Biochemist: The target is the transcriptional regulator MraZ from the Microgenomates group: MFLGKYEAALGEKKRITLPSKIVKYLTKQSVVIGKGFETCIYGYELGAWESSTRQYIDAPLLDKKARSVRRFIFSNSVVVPFDKQSRIVIPPFLIDYAGLSKEIIVVGSGDHFEIWDSLKWQKEWERLESIDE

The starting design is a 78-residue minibinder: NDEKVDDADAVESIADYFEKFAKAKKGSKSAKSVAAALKAMKSLREEYKKKSGDDDDDAFFDFVEKYMELQQSFASSN

In silico complex, binder last:
Amino acid sequence: MFLGKYEAALGEKKRITLPSKIVKYLTKQSVVIGKGFETCIYGYELGAWESSTRQYIDAPLLDKKARSVRRFIFSNSVVVPFDKQSRIVIPPFLIDYAGLSKEIIVVGSGDHFEIWDSLKWQKEWERLESIDE
Amino acid sequence: NDEKVDDADAVESIADYFEKFAKAKKGSKSAKSVAAALKAMKSLREEYKKKSGDDDDDAFFDFVEKYMELQQSFASSN
């Protein structure tokens, strides 16, 4: 389970260091990253991602909405390795999609984590705090 | 319990994953596309081993950049 909020930086050659609390729950020295439903990057442990995407593959037969969601997820995701310093390279299409700049936030979200531009995250956090009890 | 965090193991793990992924697509992609993807991955693994053996500090990230291009090209080719 991914928990917490962690400051990070988009470094040289578009690398970020994954927080140790995130890496702890990853396997096979890899992570799945892709376009989130918000303007952020979703990250998954590989096995959990495969299990989650299997459920969309098993969606109702002629459900166009399920097929569209599946197409969005699968065409916009990549499995990337992390190095011995827990760094990953963020591909340009995800940098552009999420609008990443130098300062980023990595946020645990239960079954996945998210990578946000710090300013966009602050706006999302303000939105969340403005939602009624 | 200190897990071995080794760049070579990461390269082999992602290469194994990609090769299984590409082979699984034989029914939905042309045989040429699958064969080209497998050949490209084999070349990337060999290139990494050579650079890593020469103590090239960028060997891992050079592999990853080319791998990501390969995965994207393969995913979008069909």

Where do they meet?

Structural biologist: Binder helices 1 and 3 cover a nonpolar patch of target strands, including V79, V80, P81 and V89, bordered by loops carrying K13, Q29 and K84. All structures and binding outcomes here are computed, not measured.

Biochemist: In binder helix 1, I14 rests on target V79, V80 and P81. Is I14D expected to enhance or reduce affinity?

Structural biologist: Expected to reduce it, and the binder gets no reliable placement. Burying a carboxylate against nonpolar residues is probably costly.

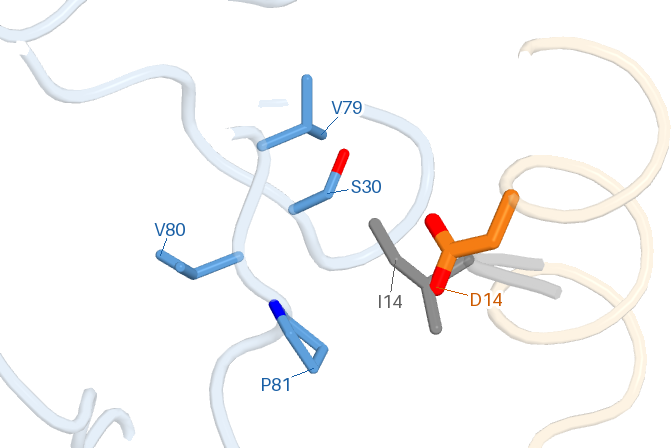
I14D laid onto the parent pose near target V79, V80 and P81, with the old side chain gray, the new orange and target residues blue. Dashes in these pictures mark polar contacts in a single prediction; the text counts only contacts that most of the models share.

Biochemist: D7, in the same helix, touches target K84 and hydrogen-bonds to its backbone. Does D7E sacrifice binding strength?

Structural biologist: Yes, in the prediction, and the pose is uncertain. The charge is unchanged, so the extra methylene may spoil the hydrogen bond's geometry.

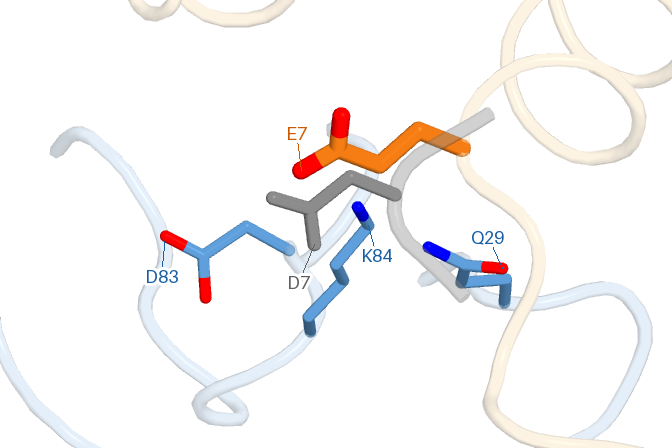
D7E beside target Q29, D83 and K84.

Biochemist: In helix 3, F61 contacts target R15, D83, R87 and V89; M68 contacts V80, V89 and P91; Q71 touches V78 and bonds to V79's backbone. Weaker or stronger with F61T, M68Y and Q71F?

Structural biologist: Predicted weaker, with no dependable pose. Phenylalanine cannot make glutamine's hydrogen bond, but any of the three could be responsible.

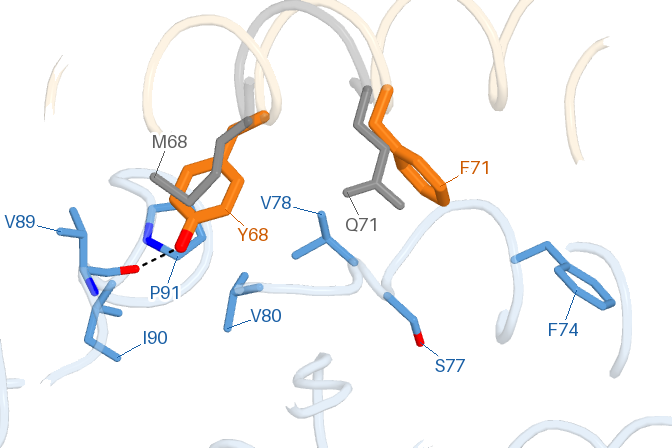
M68Y and Q71F near target V78, V80, V89 and P91.

Biochemist: A10 touches target Q29, and F60 lies on target P81, F82 and D83. Do A10I, F60Y and F61Y push affinity up or down?

Structural biologist: Down, as modelled, and the docking is unresolved. All three add bulk, so crowding is plausible.

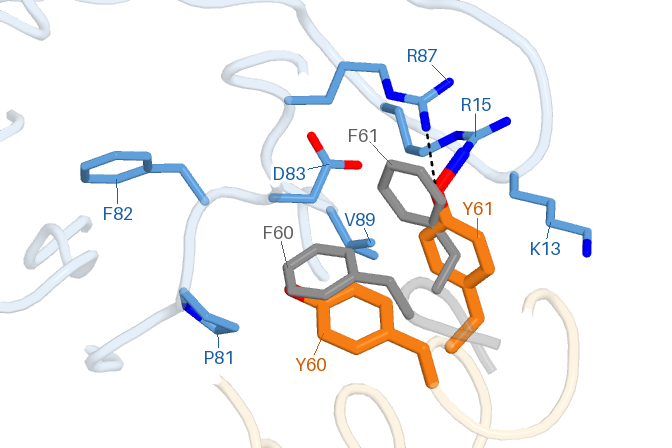
F60Y and F61Y near target R15, P81, F82, D83 and R87.

Biochemist: S13 hydrogen-bonds to the backbone of target K28. Sort S13R: stronger binder, weaker binder or no change.

Structural biologist: Weaker binder, computationally, without a trustworthy pose. A long positive side chain may be unwelcome beside lysine.

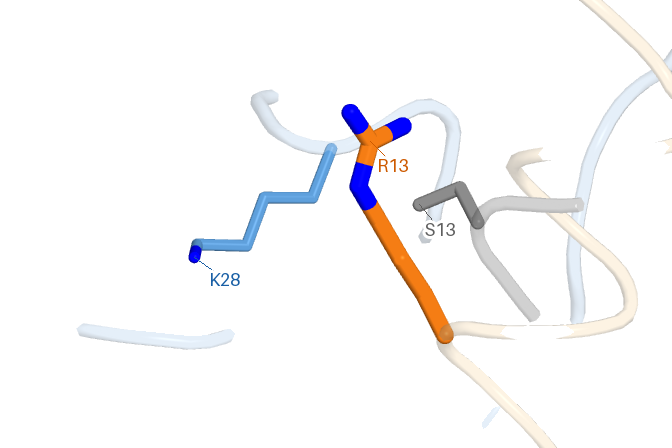
S13R beside target K28.

Biochemist: D58 forms a salt bridge with target K13. Is D58E, with I14Y and Q71V on the nonpolar patch, expected to enhance or reduce affinity?

Structural biologist: Expected to reduce it, leaving the arrangement uncertain. Tyrosine may be oversized and valine has no polar tip, though neither effect is isolated.

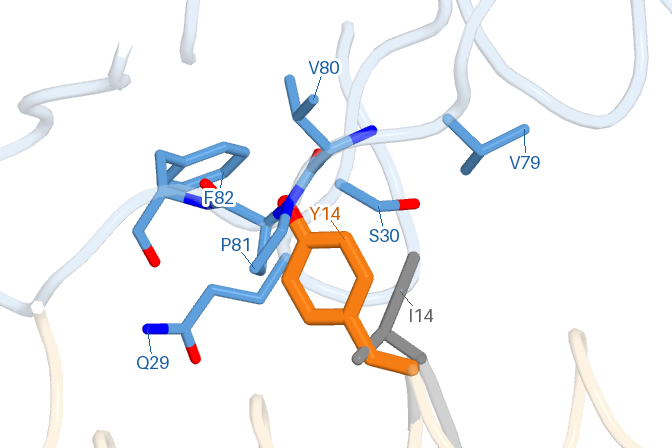
I14Y laid onto the parent pose near target V79, V80 and P81.

Biochemist: V5, in the binder's opening loop, leans on target K84. Does V5S sacrifice strength?

Structural biologist: Yes, predicted binding weakens and no clear pose emerges. Serine probably offers too little nonpolar surface.

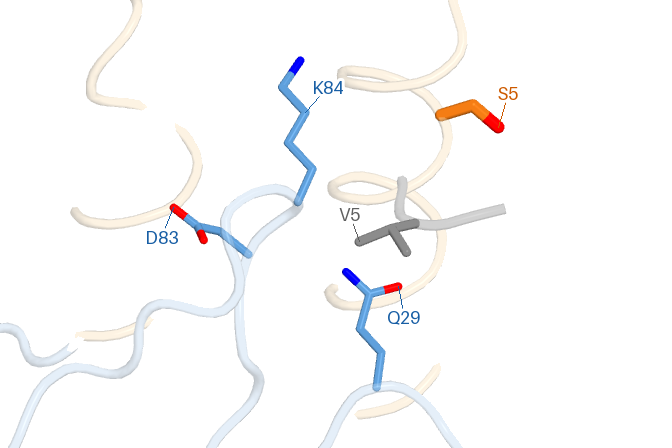
V5S laid onto the parent pose near target Q29, D83 and K84.

Biochemist: Y67, like Q71, bonds to the backbone of target V79, while Q72 touches target F93. Weaker or stronger with Y67L, Q71V and Q72W?

Structural biologist: Weaker in the model, which cannot place the binder firmly. Removing both side chains that bond to V79 is one possible cause.

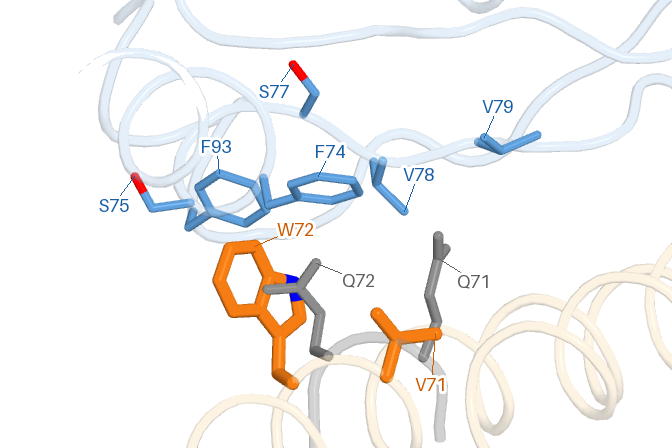
Q71V and Q72W near target V78, V79 and F93.

Biochemist: Y17, in helix 1, sits against target L46 and V79. What's your opinion of Y17W with A10M and I14P, its helix neighbours on target Q29 and P81: up or down?

Structural biologist: Predicted affinity goes down, and the pose is doubtful. Proline tends to disrupt helices, which could mask whatever the others do.

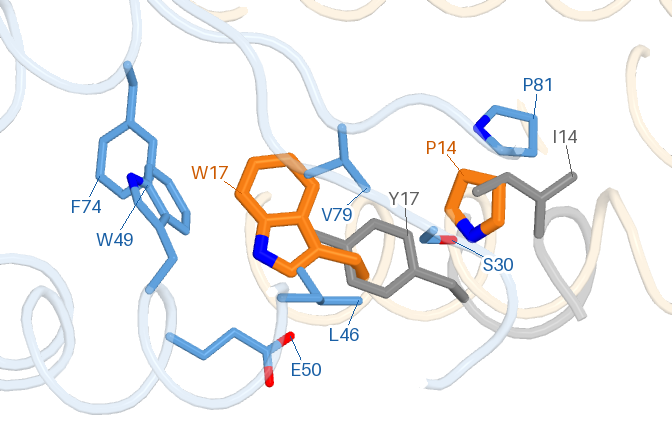
I14P and Y17W near target L46, E50, V79 and P81.

Biochemist: Binder K4 has no lasting contact, whereas F60 and Q71 flank the target's nonpolar patch. Which bin takes K4N, F60Y and Q71K?

Structural biologist: Weaker binder, by prediction, with no settled pose to show why. Every variant so far has lost ground, so the parent sequence is still the starting design.

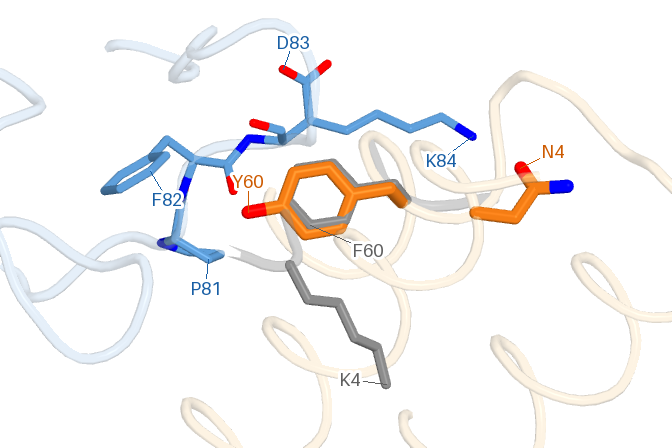
K4N and F60Y laid onto the parent pose near target P81, F82, D83 and K84.

Biochemist: Back to V5, which touches only target K84. Is V5Y expected to enhance or reduce affinity?

Structural biologist: Expected to enhance it greatly. Y5 keeps K84 and also reaches target V23, Q29 and F82. The ring apparently fills space that valine, let alone serine, cannot. V5Y joins the parent sequence.

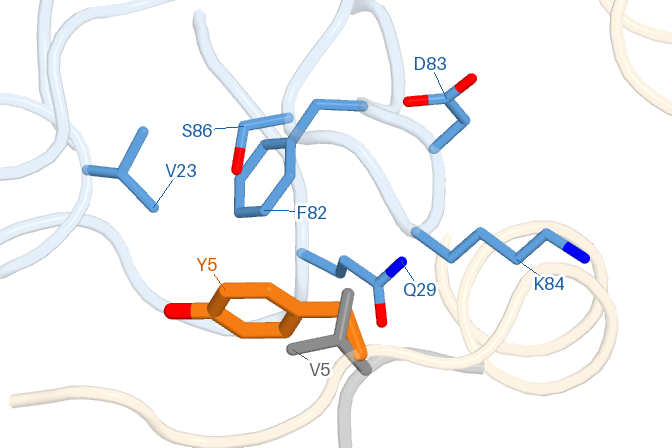
V5Y among target V23, Q29, F82 and K84.

Biochemist: Does Y17W alone, at the contact with target L46 and V79, sacrifice strength?

Structural biologist: No, predicted strength improves. W17 retains both contacts and adds a hydrogen bond to target E50, presumably through its indole NH. It is carried forward, and suggests the earlier triple variant suffered from its other mutations.

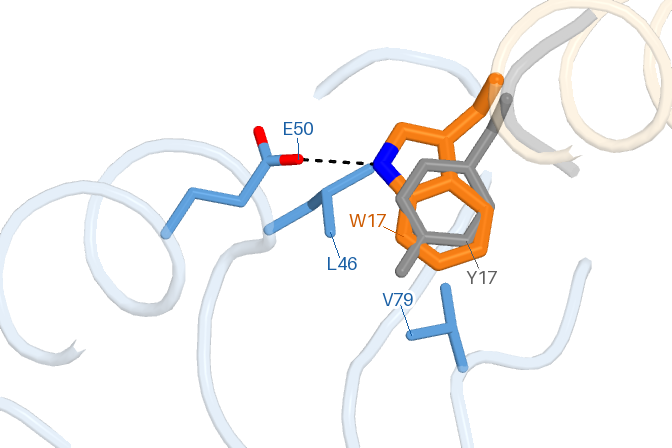
Y17W beside target L46, E50 and V79.

Biochemist: I14 now touches target V79 and P81. Weaker or stronger with I14L?

Structural biologist: Much weaker, as computed. Leucine touches the same pair, while binder Y67 loses target P81. That hardly explains so large a drop, but isoleucine's exact shape seems to matter.

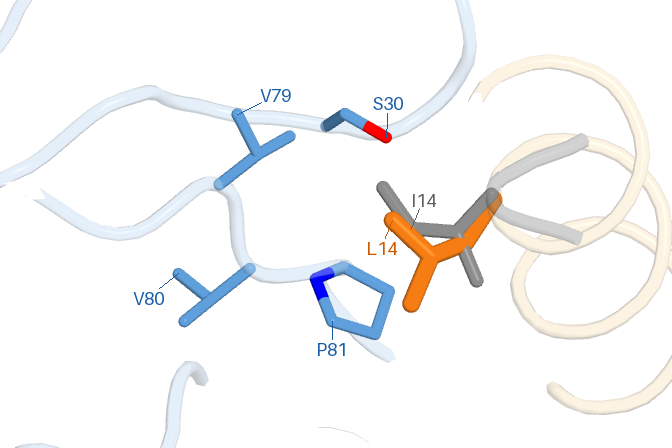
I14L against target V79, V80 and P81.

Biochemist: F61 lies against target R15, D83, R87 and V89. Does F61Q push affinity up or down?

Structural biologist: Down, in the prediction. Q61 instead touches target K13 and bonds to its backbone, and binder Y5 loses target K84. The new bond may not repay the lost packing in this background.

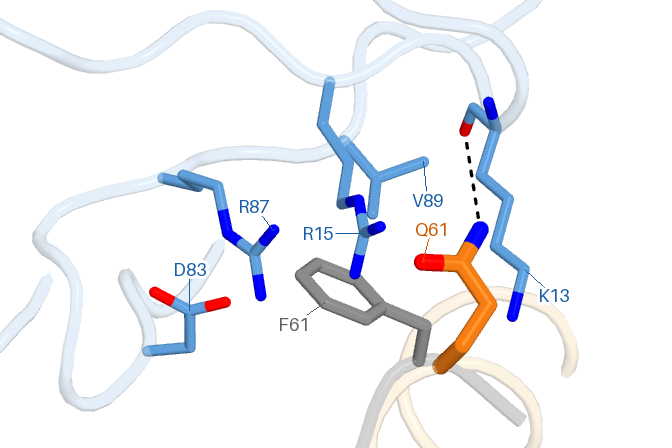
F61Q near target K13, R15, D83, R87 and V89.

Biochemist: M68 now contacts target V78, V80, V89 and P91. Sort M68K: stronger, weaker or unchanged.

Structural biologist: A far weaker predicted binder, with no credible pose. Lysine resembles methionine in length, but probably forces a charge into this greasy patch.

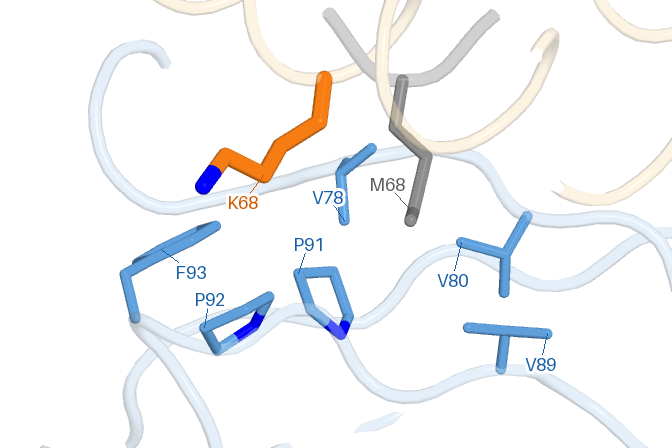
M68K near target V78, V80, V89 and P91.

Biochemist: Take M68I at that patch, F61Q by target R87, and S13N, where serine bonds to target K28's backbone. Is the combination expected to enhance or reduce affinity?

Structural biologist: Expected to enhance it, and all three enter the parent sequence. I68 packs against target V80, V89 and P91, N13 touches K28 without the bond, and Q61 again bonds to K13's backbone.

Elsewhere, binder I14 regains target V80, binder D57 gains salt bridges to target K13 and R15, and binder D7 no longer sits close to the like-charged target D83. Better electrostatics may contribute, but no single mutation earns the credit, and F61Q alone was unfavorable.

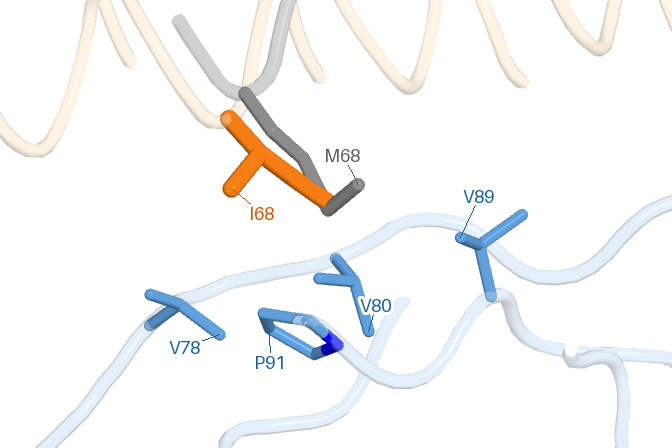
M68I against target V78, V80, V89 and P91.

Biochemist: N1, at the binder's tip, makes no persistent contact. Does N1Q sacrifice strength?

Structural biologist: No, predicted strength is about the same. Q1 also stays free of the target, and the parent sequence keeps N1.

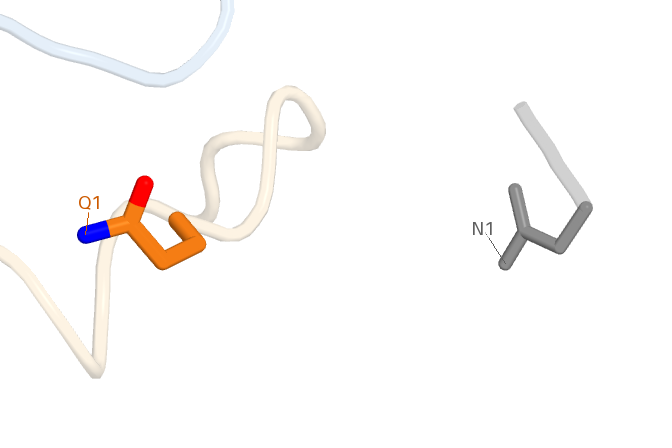
N1Q, with the old binder laid onto the new pose and no target residue close enough to draw.

Biochemist: Which design comes out best?

Structural biologist: The one with V5Y, S13N, Y17W, F61Q and M68I, predicted to bind far better than the start, with a confident interface: NDEKYDDADAVENIADWFEKFAKAKKGSKSAKSVAAALKAMKSLREEYKKKSGDDDDDAFQDFVEKYIELQQSFASSN

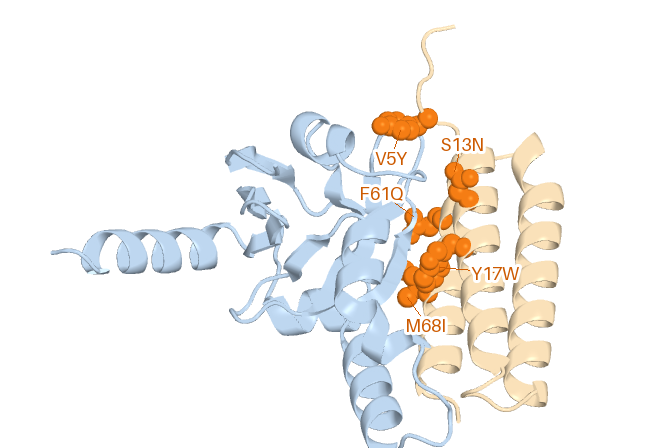
The final complex, with the target pale blue, the binder pale orange and side chains that differ from the start as orange spheres.

Biochemist: So what does this target want?

Structural biologist: The predictions favor a closely fitted nonpolar center: binder I14 on target V79 to P81, and an uncharged, hydrophobic residue at 68 on V80, V89 and P91, supported by binder F60 and V64. Large aromatics suit the edges, with Y5 reaching target V23 and F82, and W17 bonding to target E50.

Around that center, the best model keeps backbone hydrogen bonds from binder D7 to target K84 and from Y67 and Q71 to target V79, although those last two were only changed in combinations. Binder D57 and D58 complement the target's basic corner around K13.

The predictions disfavor charge at 14 or 68, even leucine at 14, serine at 5, glutamate at 7 and arginine at 13. Glutamine at 61 is favored only alongside N13 and I68.